The starting design is a 65-residue helical minibinder set against a YbjN domain-containing protein from Planctomycetales. All structures here, and the direction of every shift in binding, come from computation and have not been checked by experiment.

Target sequence: MTDKTRMIACAVAMMLSTLGQAVAQQSTPPMSDEEQALEALLSEADVFYKKSYVEGSQRWEFKIAYSEAGETTMMAIFLRQIGTWGNGDPINIVYCWTRLTSEQPGPAAIKLVASLNDRLAMGNLSATEYGVFANMGIPMKGLTAPALDLALWQLHHNAIGVKGELDKMK

Starting binder: MKNKFIEALAKALGKTPDEIFDAFEDYQDYVLENGLSLNAETQDDFLKMVFGDSDELNDVLDEFR

The binder's second helix lies across the target's strands. From it, F21 rests among target F48, K50, K63, I64, A65 and M74, while D22 and E25 form salt bridges with target K50 and K63. Binder I6 and P17 also lean on target F48. Farther along, binder S37 and L38 reach D167 and K163 in a target helix, and binder Q43 hydrogen-bonds to the backbone of target G70 and T72. Each variant is built on and compared with the reference, meaning the best design up to that point. Changes always refer to binder residues.

Given F21Q+L38F, the variant is expected to fall short of the reference in binding the target. Q21 gains a hydrogen bond to the backbone of target K63 but gives up the packing that F21 has against I64 and M74, and the nearby salt bridge from binder E25 disappears. In the loop, F38 touches target K163 much as leucine does. Losing the aromatic ring is the likelier cost, although the two changes are not separated.

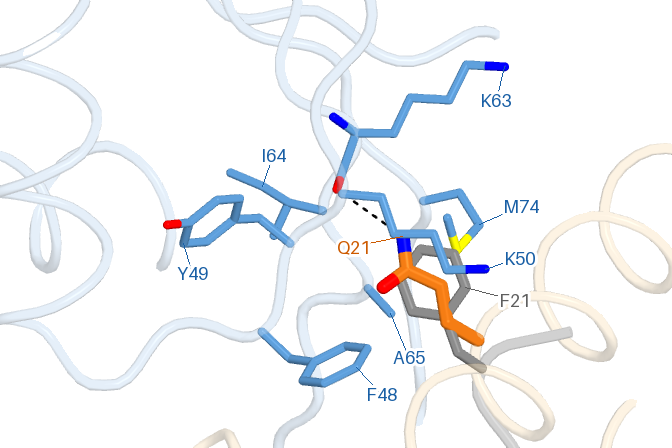
F21Q beside target F48, K50, K63, I64, A65 and M74, with the old side chain in gray, the new one in orange and target residues in blue. Dashes in these pictures mark polar contacts in a single prediction; a bond that most other predictions lack is treated as absent in the text.

If the binder is changed by Q43Y, it is predicted to bind much less strongly. From the third helix, glutamine hydrogen-bonds to the backbone of target G70 and T72, whereas tyrosine finds no lasting contact. Binder F5 and A40 also lose their packing against target G70 and E71. The slim, flexible amide seems to secure this stretch of the target in a way that a bulky ring cannot.

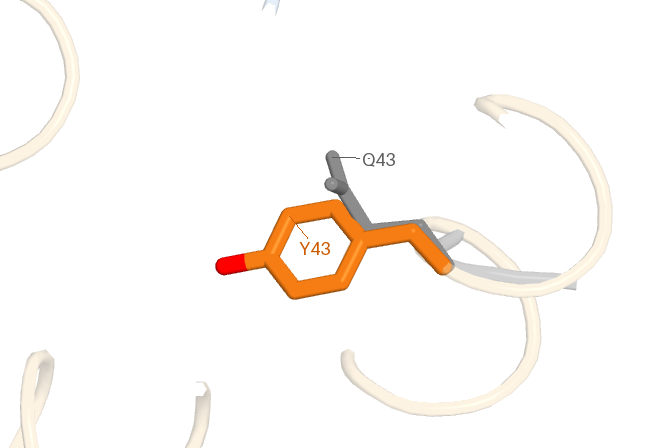
Q43Y, with the old binder laid onto the new pose and no target residue near enough to draw.

The computed verdict on Q28F+Q43F is reduced binding. In the second helix, position 28 trades contact with target M74 for contact with R99. F43 only grazes target T72, and its side chain cannot form the hydrogen bonds that glutamine makes. The binder shifts, and its L32 leaves target R99 and L100 for S102. The result fits a need for the amide at 43, but F28 may contribute too.

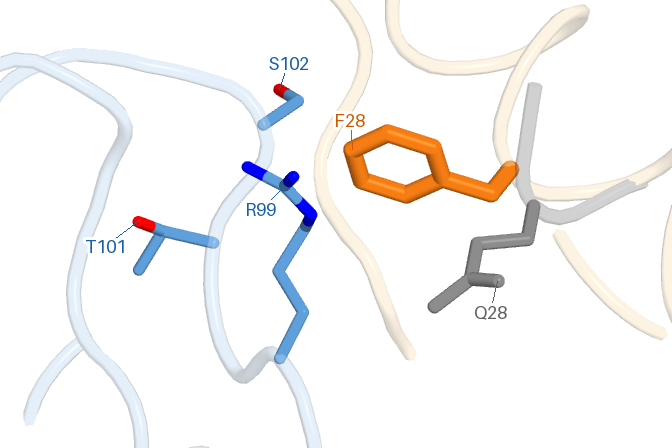
Q28F near target R99, T101 and S102, with the old binder laid onto the new pose.

With L38D+R65W, predicted affinity is diminished relative to the reference. D38 keeps the contact with target K163 and adds a salt bridge to it. At the binder's C-terminus, W65 rests against target G70, which arginine only brushes. Against these gains, binder L32 and A40 lose their packing with target L100 and E71. An exposed salt bridge may repay little of the cost of taking its charges out of water, though either change could be responsible.

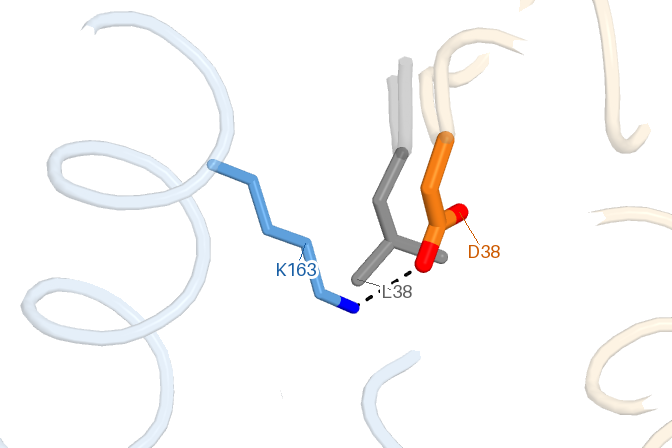
L38D next to target K163.

The F24V+Q43N variant is expected to lose affinity for the target. Both side chains get smaller. V24, in the second helix, no longer covers target T72 and just skims M74. N43 keeps an amide but is a carbon shorter than glutamine, and it loses the hydrogen bonds to the backbone of target G70 and T72. Reach appears to matter here, with the share of each change unknown.

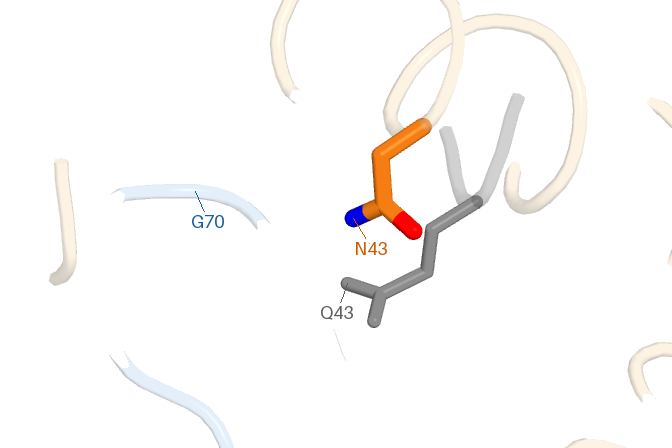
Q43N near target G70, with the old binder laid onto the new pose.

What Q28H does, according to the prediction, is boost binding. Histidine lies against target M74 just as glutamine does, so the contacts alone do not explain the gain. A flat, compact ring may fit the methionine more snugly while remaining polar. Q28H is carried forward into the reference.

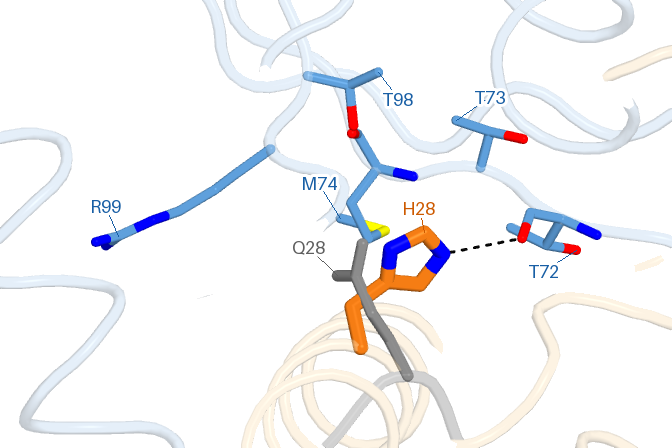
Q28H among target T72, T73, M74, T98 and R99.

Given G35A+A40D, binding is expected to be weaker than that of the reference. In the loop after the second helix, A35 makes a backbone hydrogen bond to target K170, which glycine scarcely reaches. D40 presses closer to target E71 than alanine does, bringing like charges together, and binder R65 loses a hydrogen bond to the backbone of target G70. Charge repulsion or the loss of glycine's flexibility could outweigh the new bond.

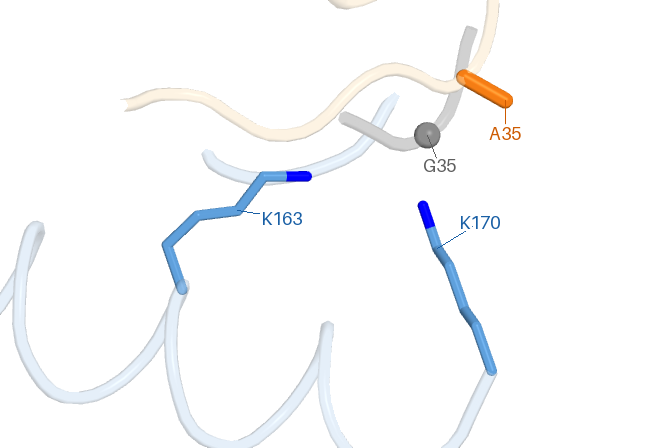
G35A near target K163 and K170.

Changed by D26F, the binder is predicted to hold the target less tightly. D26, in the second helix, has no stable partner, while phenylalanine meets C10, A13 and M14 near the target's N-terminus. The pose moves, binder A23, Y27 and Y30 join that same patch, and binder S37 loses its hydrogen bond to target D167. The added hydrophobic contact seems to come at the expense of the original fit.

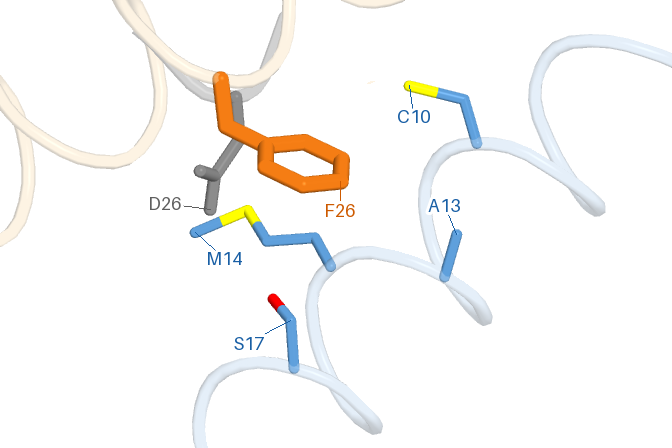
D26F with target C10, A13, M14 and S17, the old binder laid onto the new pose.

For E25F, the modelled verdict is sharply reduced binding. Phenylalanine lies against target K63 and M74, but the salt bridge from glutamate to K63 is gone. With no other change involved and no other contact lost, this suggests that the lysine needs an opposite charge far more than it needs nonpolar cover.

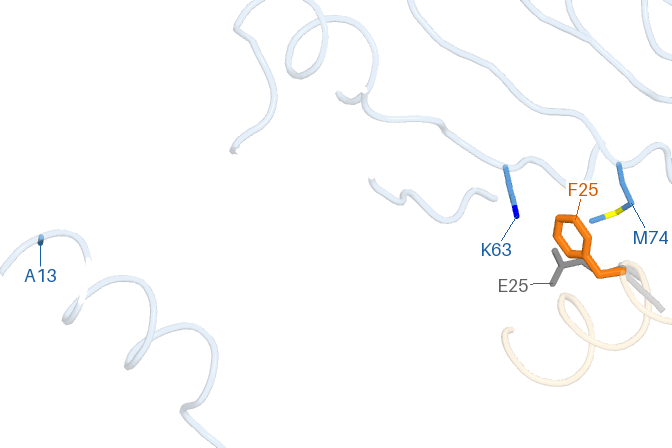
E25F near target A13, K63 and M74.

Under F21Q+E25R, predicted affinity falls far below that of the reference. The variant cannot be placed reliably on the target, so there are no new contacts to interpret. It removes the ring that lies between target F48 and M74 and puts a positive charge where glutamate pairs with target K63. Both plausibly hurt.

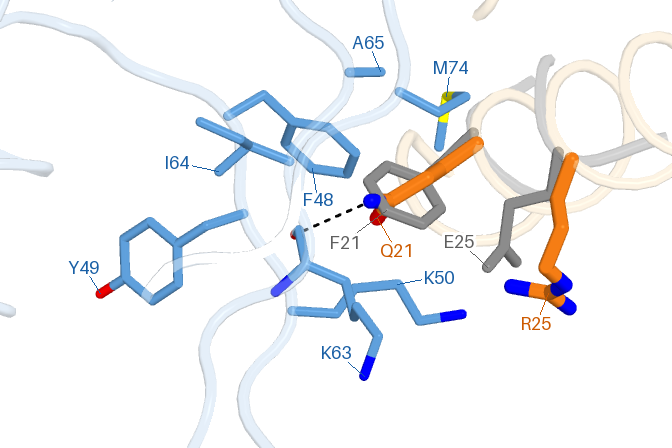
F21Q+E25R with target F48, Y49, K50, K63, I64, A65 and M74.

The F5Y+F51L variant is expected to keep roughly the affinity of the reference. In the first helix, Y5 stays on target S67 but loses the contact with G70. Position 51, in the third helix, has no lasting target contact with either side chain. Binder N3 and F24 pick up target V47 and M74, while binder R65 loses its bond to G70. These exchanges may simply cancel, and neither change is kept.

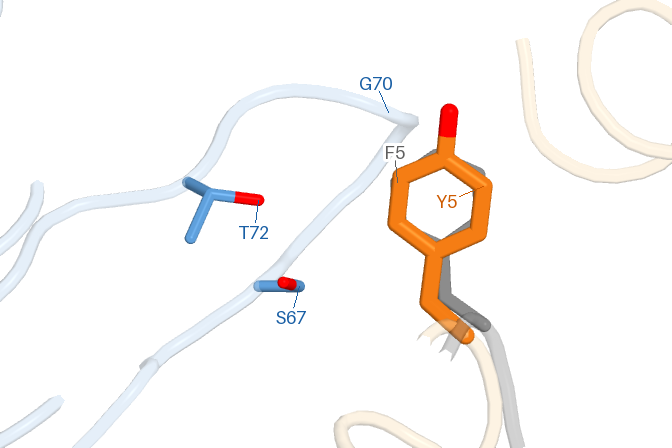
F5Y beside target S67, G70 and T72.

In the prediction, F21I+H28Q reduces binding. I21 is still hydrophobic and touches target F48, Y49 and K50, but it leaves K63, I64, A65 and M74. Q28 hydrogen-bonds to the backbone of target R99 instead of resting on M74. Returning to glutamine undoes an earlier gain, so the loss cannot be assigned to isoleucine alone, though its branched side chain clearly covers less of the site.

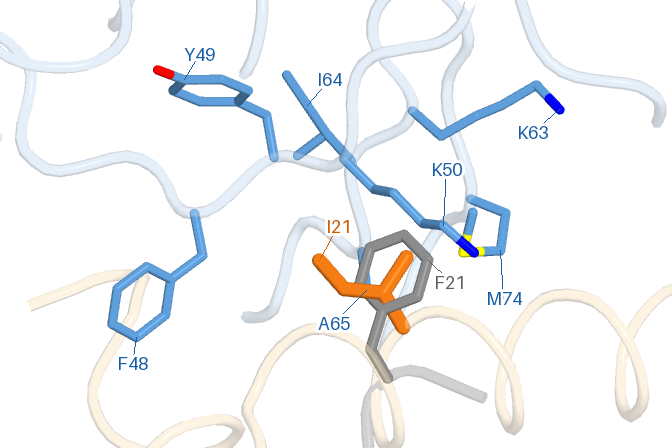
F21I with target F48, Y49, K50, K63, I64, A65 and M74.

Given F21N+E33I, the variant is expected to trail the reference. Small, polar N21 retains only target F48 from the broad patch under phenylalanine. I33, in the second helix, makes a glancing contact with target S102 where glutamate has none. Binder F24 and L32 gain contacts with target A65 and K163, apparently too little to make up for the vacated patch.

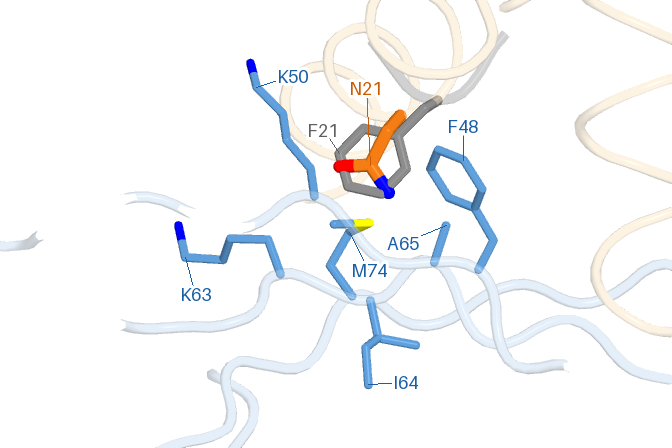
F21N with target F48, K50, K63, I64, A65 and M74.

If changed by N39S, the binder is predicted to bind about as strongly as before. Both asparagine and serine only skirt target E71 from this loop position, so little seems to depend on which is present. Binder R65 loses its hydrogen bond to target G70 without evident cost. The reference stays as it is.

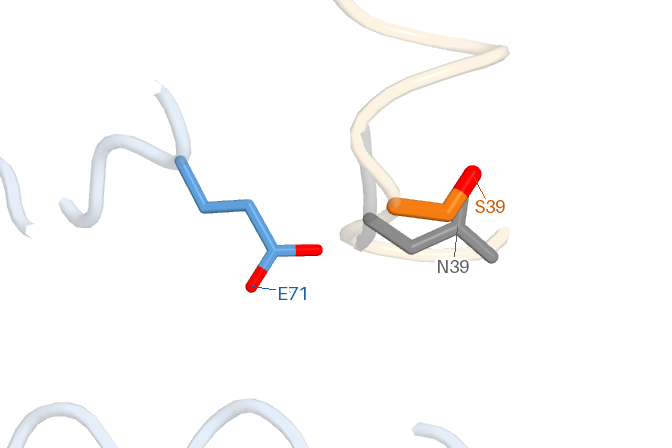
N39S near target E71.

The computed verdict on L13V+E56P is improved binding. Neither position, in the first and fourth helices respectively, holds a target contact before or after. The only addition is binder R65 settling against target G70, which hardly explains the result. The effect may be indirect, through the binder's internal packing or a backbone stiffened by proline. Both changes enter the reference together.

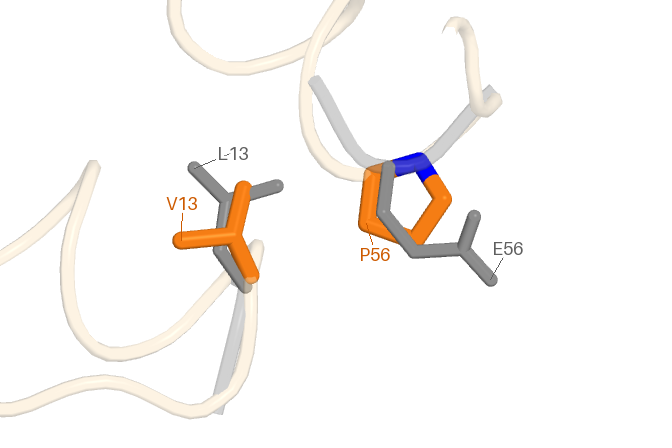
L13V+E56P, with no target residue close enough to be shown.

With I6F+G35L, predicted affinity is greatly diminished. No dependable placement emerges for this variant. In the reference, I6 fits against target F48, and G35 passes close to target K163, D167 and K170. Larger side chains could crowd either spot, and leucine may restrict a bend that glycine allows, but the cause is unresolved.

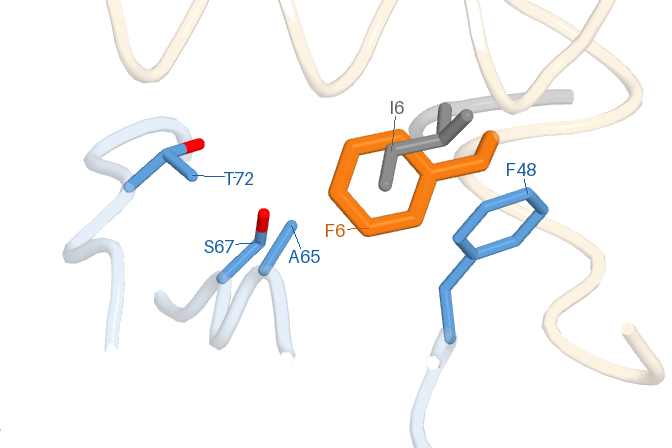
I6F near target F48, A65, S67 and T72, with the variant laid onto the earlier design's pose.

The F5Y+Y27W variant is predicted to gain affinity for the target. Y5 keeps the contacts with target S67 and G70, and W27 reaches from the second helix to target T72, where tyrosine has no steady partner. The pose shifts: binder N3 leaves target D46 to hydrogen-bond with S67 and the backbone of A65, and binder H28 bonds to the backbone of target R99. Since F5Y is neutral alongside F51L, the larger ring of W27 is a plausible source of the gain, but it is never tried alone. Both changes are kept.

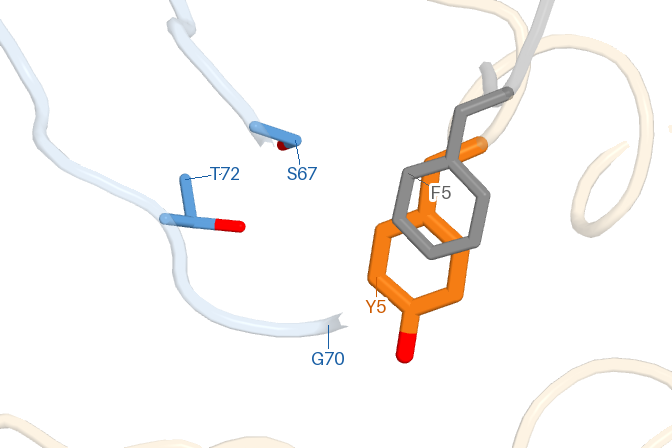
F5Y with target S67, G70 and T72.

This variant is the best design overall, carrying F5Y+L13V+Y27W+Q28H+E56P. It is predicted to bind far better than the starting design, and its interface is modelled with confidence.

Final binder: MKNKYIEALAKAVGKTPDEIFDAFEDWHDYVLENGLSLNAETQDDFLKMVFGDSDPLNDVLDEFR

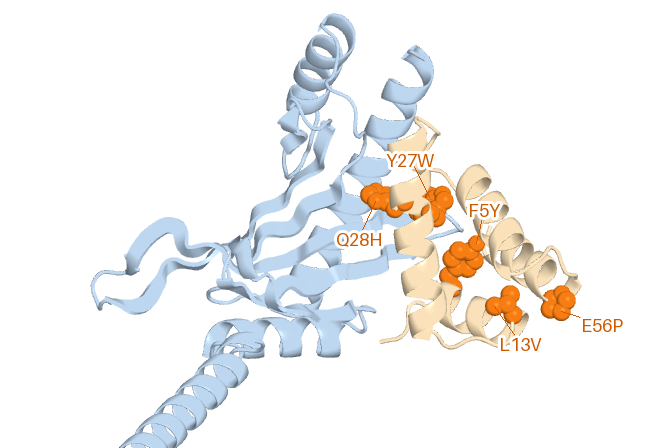
The final complex, with the target in pale blue, the binder in pale orange and side chains that differ from the start as orange spheres.

For this target, the predictions favor an acidic residue at binder position 25 to pair with target K63, and glutamine at 43 to hydrogen-bond around target T72. They also favor phenylalanine at 21, spanning the patch from target F48 to M74, although every replacement there comes with a second change. Histidine is preferred to glutamine at 28, beside target M74 and R99. The best model adds aromatic cover from binder Y5 over target S67 and G70, and from F24 and W27 over T72. It retains binder I6 against target F48, D22 against K50, and the loop with G35, S37 and L38 against K163, D167 and K170. V13 and P56 are favored as a pair despite lying off the interface.

The predictions argue against replacing the polar partners at 25 and 43 with aromatic rings, and against a phenylalanine at 26 that draws the binder toward the target's N-terminus. Less certainly, they discourage smaller side chains at 21 and 24, added bulk at 6 and 35, and an acid facing target E71.